# Designing a nanobody against a 4'-phosphopantetheinyl transferase domain-containing protein

The target is a 4'-phosphopantetheinyl transferase domain-containing protein from Gammaproteobacteria.

Target sequence: MQDLHLWLCSRHNIANSDHFKRQVLSRYTGVAPQDWRFSLGQHGKPGLLDSLRPLDFNLSHSGDWLACAVTAGTVVGLDLERYDPDRDVMKLARRYFQADEIVALQACGKVDQIARFYDYWTLKEARIKARGAALGLELESSGFKLDFPANAGGVTGLGEIRENPDDLANQAYYCVLDPVAAYRLAICWLRPAGVLPRLRLFELRGADQSEREPSQLLRAVSTPG

Starting nanobody, numbered sequentially rather than by an antibody scheme: DVQLQESGGGLVQAGGSLRLSCAASGSISSIFVMGWWRQAPGKEREFVARIISGSITNLADSVKGRFTISIDSAENTLALQMNRLKPEDTAVYYCFAAVGRQYWGQGTQVTVSS

Folding the sequences together gives this model.
Amino acid sequence: MQDLHLWLCSRHNIANSDHFKRQVLSRYTGVAPQDWRFSLGQHGKPGLLDSLRPLDFNLSHSGDWLACAVTAGTVVGLDLERYDPDRDVMKLARRYFQADEIVALQACGKVDQIARFYDYWTLKEARIKARGAALGLELESSGFKLDFPANAGGVTGLGEIRENPDDLANQAYYCVLDPVAAYRLAICWLRPAGVLPRLRLFELRGADQSEREPSQLLRAVSTPG
Amino acid sequence: DVQLQESGGGLVQAGGSLRLSCAASGSISSIFVMGWWRQAPGKEREFVARIISGSITNLADSVKGRFTISIDSAENTLALQMNRLKPEDTAVYYCFAAVGRQYWGQGTQVTVSS
């Protein structure tokens, strides 16, 4: 197994996303938060200086929340989205999703349709952040088959995520989480063959932190290879 | 909380070798990042070596080819093998661990005489 850490923080508990990034990364390197130096990566993804590799990280924020994934020896992307109840999710899906995903959304009741849209949207964005660092990928270049209920409440048991087509999916691990009510979060972790991530989840609250069990927030994962 | 205890420091002649060990409370295999930092008199603490997820290693340029970092799962220890030591390697060596928080040992003195 290889480590994958997810950090969550309310925007009200941190000064800004740069401060959040510095607080998270300083926990891994022995470098004080104010002493971090970053390079700009391709497409605006921040990079670590060469002397601090092989850590990789990815940030996302939406609404009142910030998220950061940290790993080593591979690449990670994540996307965090607060539901927008006024968004025409079917219009966006018809433009950016694959045909079978559009059919799955059409089959949802109205309440579940928004949640399911953000399942697809966050997975596609997380994938682009992980793989698109090297290539210009489009939202429709992959699809997902989701074997779990769309809604945020009342679900027990871990669902399954399958990426389509398989040739890129053979080297990625996905998970979907409910980090906070009315939010969806997805992670794409480019996995070495036969390796599963050891996911750990932390929340920052100012200078303090706590660890939470991922099983409390996980909705679904990729089937192990 | 992770507690770290260094050992293996001492006095050695230039060209000699030392092996530092760091014992950790709890399972060392569950610690995401472990490593060594050093601080010479009058200087800032500097990075020496790290091992990530128990297998991926990174060393400072000044010690590449001379130092090796490893984990002994059976002994539950982090090791730093230091070969071809130079007077410039004289410092207090600190064990470092990160698993959501950072933890530091108390340090062990390494003195390399000319």

All structures and binding effects here are computed predictions that experiments would have to confirm.

1. The first candidate combines S53T in CDR2 with R101L in CDR3, and the modelled interaction gets much weaker. In the starting design, the initial baseline, binder S53 hydrogen-bonds to target D3, including its backbone, while binder R101 rests against target Q209. The candidate has no reliable predicted pose, and either substitution could be responsible.

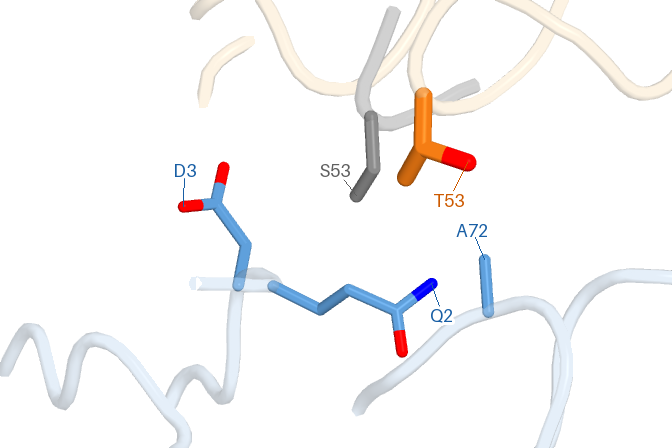
S53T near target Q2, D3 and A72, with the old side chain in gray, the new one in orange and target residues in blue. These views use one predicted model apiece and draw its polar contacts as dashes; the text goes by what most predictions agree on, which may be fewer bonds.

2. With S53D and V99P, the modelled interaction is essentially unchanged. Binder D53 keeps the hydrogen bond to the target D3 backbone but brings like charges together. In CDR3, where valine only grazed the target, P99 packs against target H5, W7, Y28 and F202. Binder R101 gains a salt bridge to target D208, while binder G100 and Q102 lose hydrogen bonds. Gains and losses may cancel, and the baseline stays.

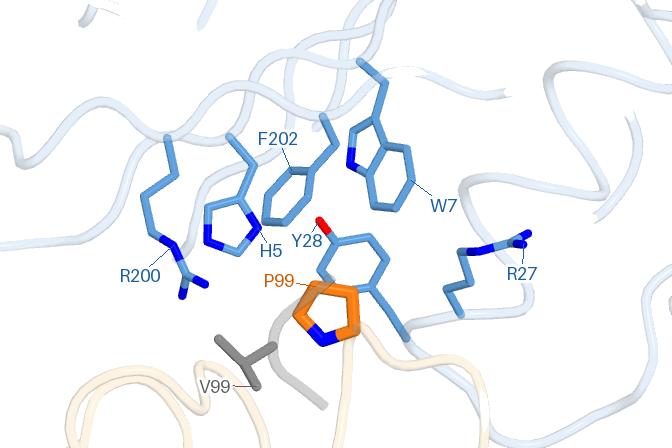
V99P with target H5, W7, R27, Y28, R200 and F202.

3. Pairing S29G with F32Y in CDR1 makes the modelled interaction far weaker, with no dependable pose. In the baseline, the backbone of binder S29 hydrogen-bonds to target R198, and binder F32 nestles among target D3, H5, Y28, L55, T71 and A72. Glycine may loosen the loop and tyrosine may fit poorly, but this candidate cannot separate the two.

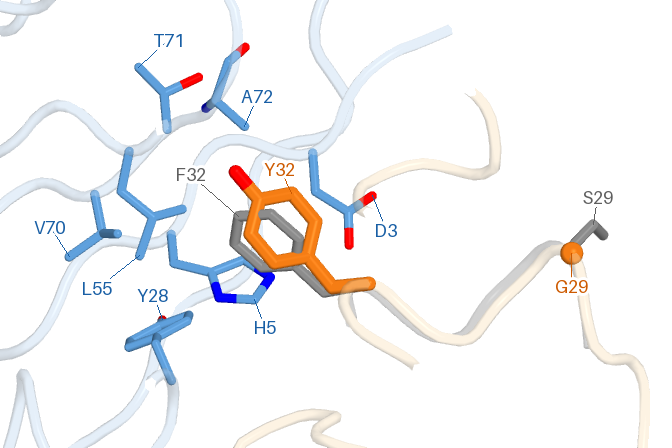
F32Y and S29G with target D3, H5, Y28, L55, V70, T71 and A72.

4. S53K alone sharply weakens the modelled interaction. Lysine might seem a natural partner for the acidic target D3, yet no convincing pose emerges. Its long side chain probably cannot reproduce serine's close hydrogen bonding to that strand, whatever the benefit of opposite charge.

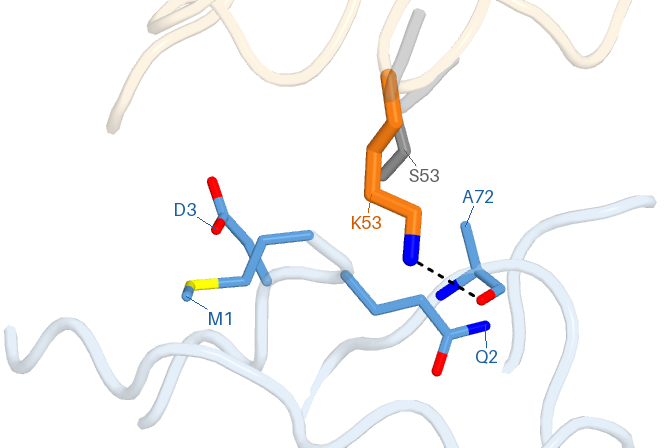
S53K beside target M1, Q2, D3 and A72.

5. The modelled interaction gets much weaker with S53Y and F96S, and the pose becomes uncertain. One substitution puts a bulky ring beside target D3. The other removes the CDR3 ring that covers target Y28, T29 and G30, where a helix ends. Crowding, lost packing or both could be the cause.

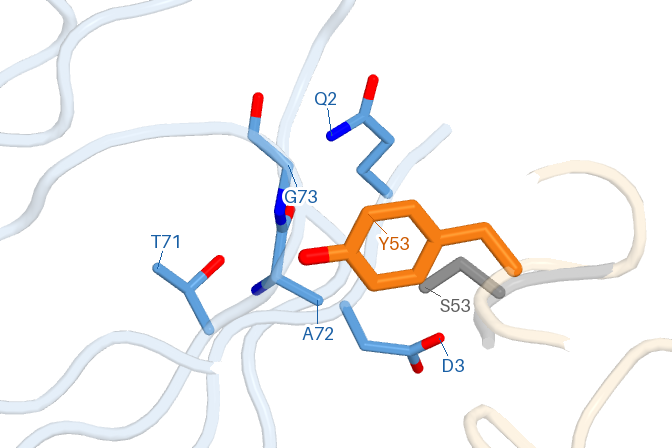
S53Y laid onto the baseline pose, with target Q2, D3, T71, A72 and G73.

6. F32Y by itself makes the modelled interaction much weaker, so candidate 3's decline need not involve S29G. Tyrosine adds just a hydroxyl, yet the binder no longer settles into a clear pose. The site around target Y28, L55 and A72 likely lacks the room or the polar partner for that group.

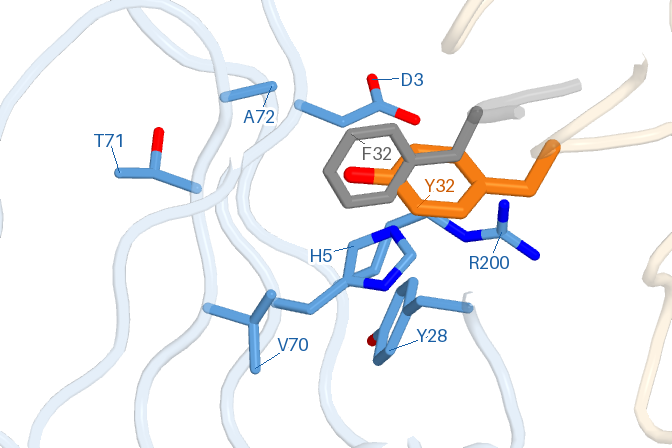
F32Y among target D3, H5, Y28, V70, T71, A72 and R200.

7. With A98S in CDR3, the modelled interaction gets stronger. Alanine packed against target Y28, whereas serine hydrogen-bonds to the backbone of target R27, and binder V33 now lies against Y28. A small hydroxyl seems well suited to the end of this helix, where backbone carbonyls often lack partners. This candidate becomes the baseline.

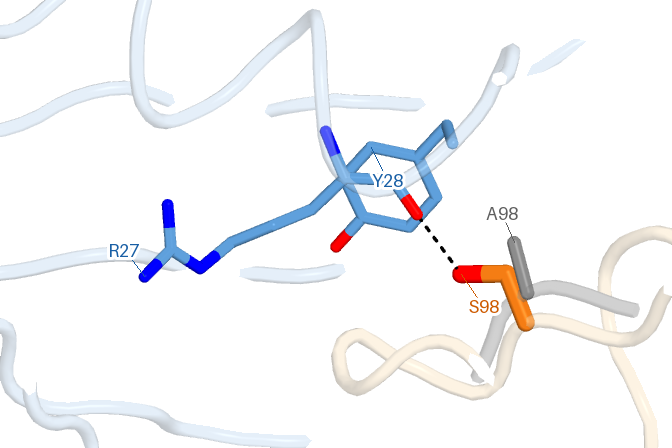
A98S next to target R27 and Y28.

8. G100F leaves the modelled interaction far weaker and the pose unresolved. The backbone of binder G100 had hydrogen-bonded to target Q209. Glycine permits backbone angles that other residues resist, so phenylalanine may distort CDR3 or simply be too large here.

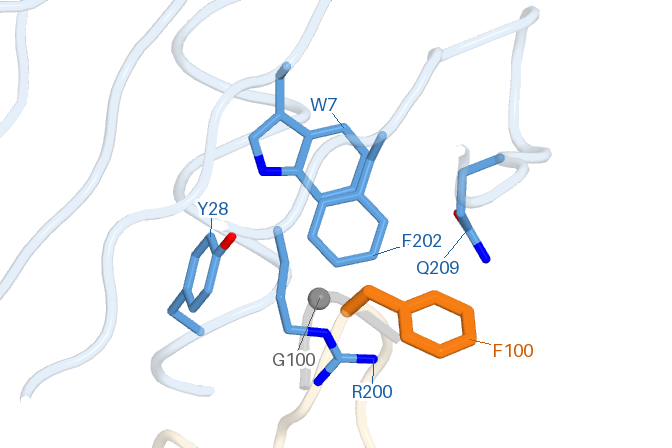
G100F with target W7, Y28, R200, F202 and Q209.

9. Together, S53N and S98Y greatly weaken the modelled interaction. Both replace serines that hydrogen-bond to the target, at D3 and the R27 backbone respectively. Larger side chains may disrupt those bonds, but with no trustworthy pose and both changed at once, the cause remains open.

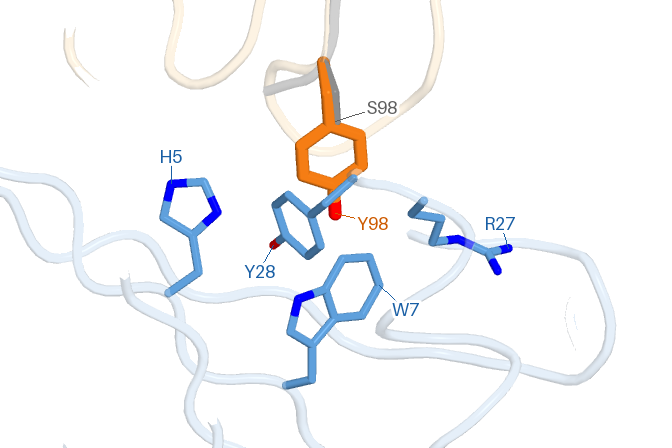
S98Y laid onto the baseline pose, with target H5, W7, R27 and Y28.

10. The candidate carrying R50K in CDR2 and F96W shows a weaker modelled interaction. Binder R50 only brushed target T29, while K50 hydrogen-bonds to the backbone of target S51 and R53. Binder W96 keeps the packing on target Y28 and T29 and reaches G30. However, binder G100 loses its bond to target Q209. That loss may matter, though the contacts do not fully explain the decline.

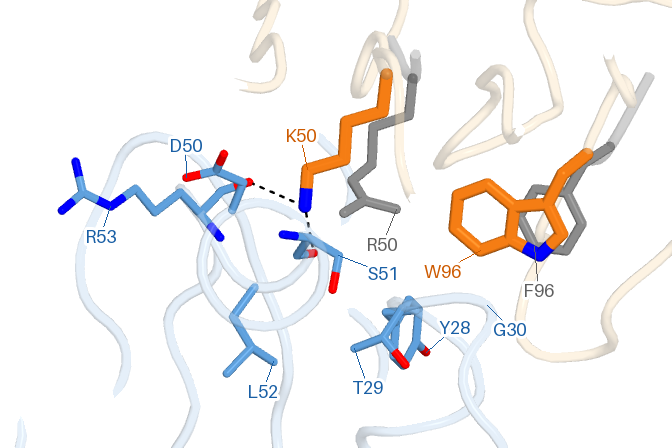
F96W and R50K with target Y28, T29, G30, D50, S51, L52 and R53.

11. Under F32W and S98D, the modelled interaction gets much weaker, and no reliable pose remains. Tryptophan may overfill the site of binder F32, consistent with the tyrosine result. Aspartate, unlike serine, normally cannot donate a hydrogen bond to a backbone carbonyl such as that of target R27. Neither effect is isolated.

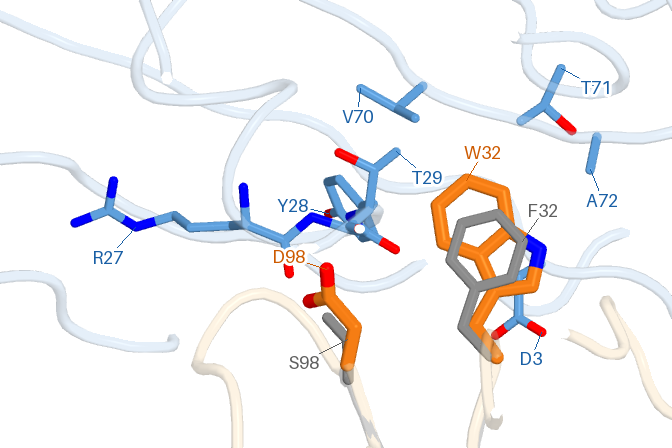
F32W and S98D laid onto the baseline pose, with target D3, R27, Y28, T29, V70, T71 and A72.

12. N58T in CDR2 with F96D also yields a far weaker modelled interaction, without a credible pose. Binder N58 made only glancing contact with target S51 and R53, whereas binder F96 packed on target Y28 and T29. Replacing that ring with a charge is the likelier cause, although it is not tested alone.

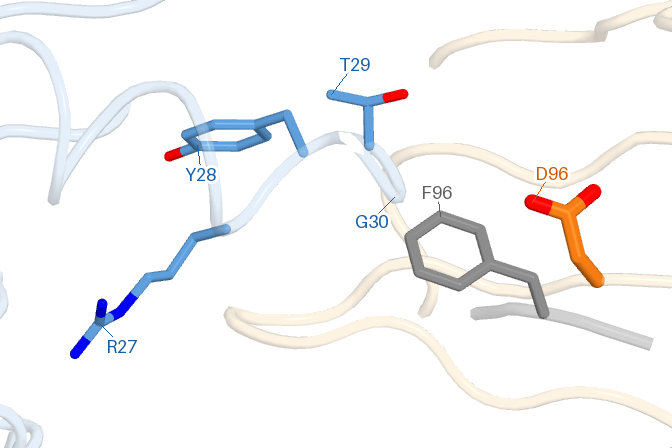
F96D facing target R27, Y28, T29 and G30.

13. The modelled interaction gets stronger with S30D in CDR1 and V99N. Both original residues sat at the fringe of the interface. Binder D30 now forms a salt bridge with target R198, and binder N99 packs against target R200. Acidic and polar groups plausibly suit this arginine-bearing strand, though their separate contributions are unknown. Both join A98S in the baseline.

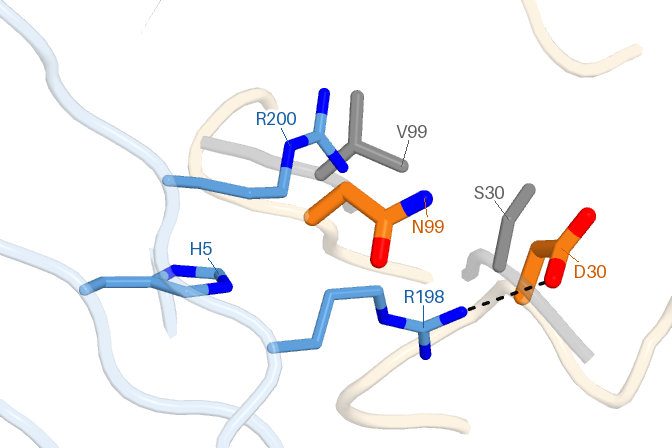
V99N and S30D near target H5, R198 and R200.

14. Introducing I31F in CDR1 and I52F in CDR2 strengthens the modelled interaction. Binder I31 had no steady contact, and F31 only skims target D3 and R198. Binder F52 retains isoleucine's packing on target P54 and L55 and extends to A72, suggesting that a broader ring suits this nonpolar patch. Elsewhere, binder D30 gains a backbone hydrogen bond to target R200, binder S53 bonds to the target D3 backbone, and binder F32 reaches target V70. Binder I56 and N99 lose their packing on target A72 and R200, respectively. The credit belongs to the pair, and both are carried forward.

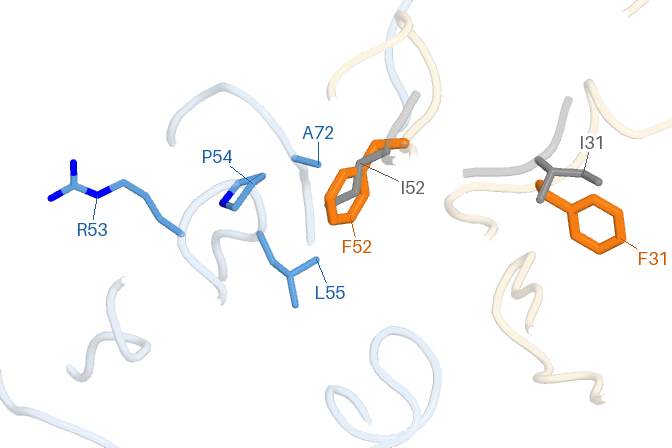
I52F and I31F with target R53, P54, L55 and A72.

15. M34L in CDR1 leaves the modelled interaction about the same. Neither methionine nor leucine steadily touches the target, which may explain the indifference. Binder R50 gains a hydrogen bond to the target L52 backbone, and binder S53 and I56 meet target Q2, without a clear predicted benefit. The baseline is retained.

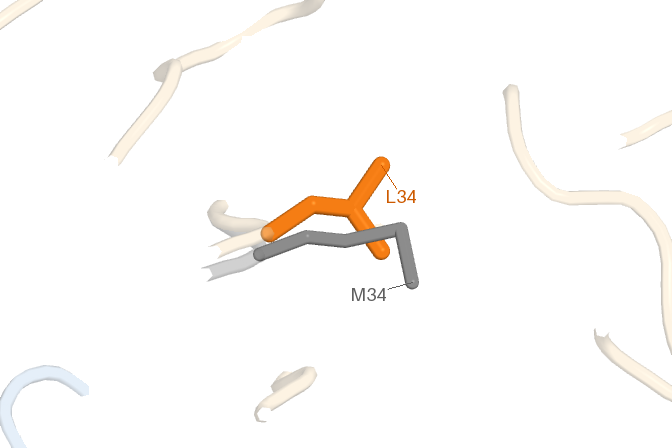
M34L, with no target residue close enough to be drawn.

The best design overall is candidate 14, carrying S30D, I31F, I52F, A98S and V99N. Its modelled interaction is much stronger than that of the starting design, and its interface is confidently predicted.

Final sequence: DVQLQESGGGLVQAGGSLRLSCAASGSISDFFVMGWWRQAPGKEREFVARIFSGSITNLADSVKGRFTISIDSAENTLALQMNRLKPEDTAVYYCFASNGRQYWGQGTQVTVSS

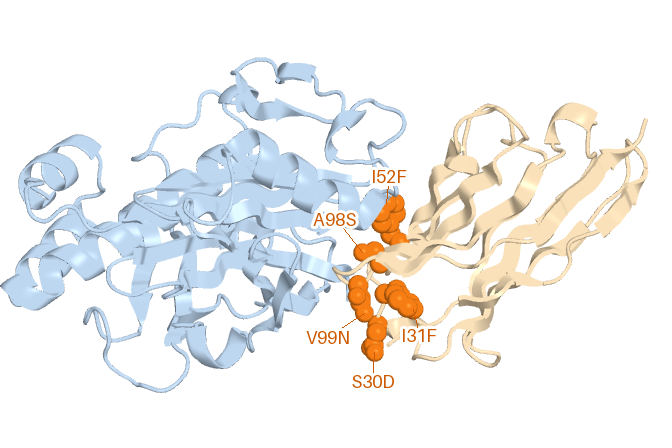
The whole final complex, with the target in pale blue, the binder in pale orange and side chains that differ from the start as orange spheres.

For this target, the predictions favor a nonpolar center surrounded by closely fitted hydrogen bonds. The center uses phenylalanine at binder 32, among target H5, Y28, L55 and V70 to A72, and at binder 52, over target P54, L55 and A72. Binder F96, supported by framework W37 and W104, covers the helix end from target Y28 to G30.

Around this center, the predictions favor serine at binder 53 for target D3, serine at 98 for the target R27 backbone, and glycine at 100 for target Q209. Aspartate at binder 30 appears to suit the strand bearing target R198 and R200, although the final model shows a backbone hydrogen bond there in place of the earlier salt bridge.

The clearest substitutions to avoid are F32Y, S53K and G100F, each sufficient to weaken predicted binding greatly. Tryptophan at binder 32, loss of the ring at 96, and bulk or negative charge at 98 also look unfavorable, though these appear only alongside other substitutions.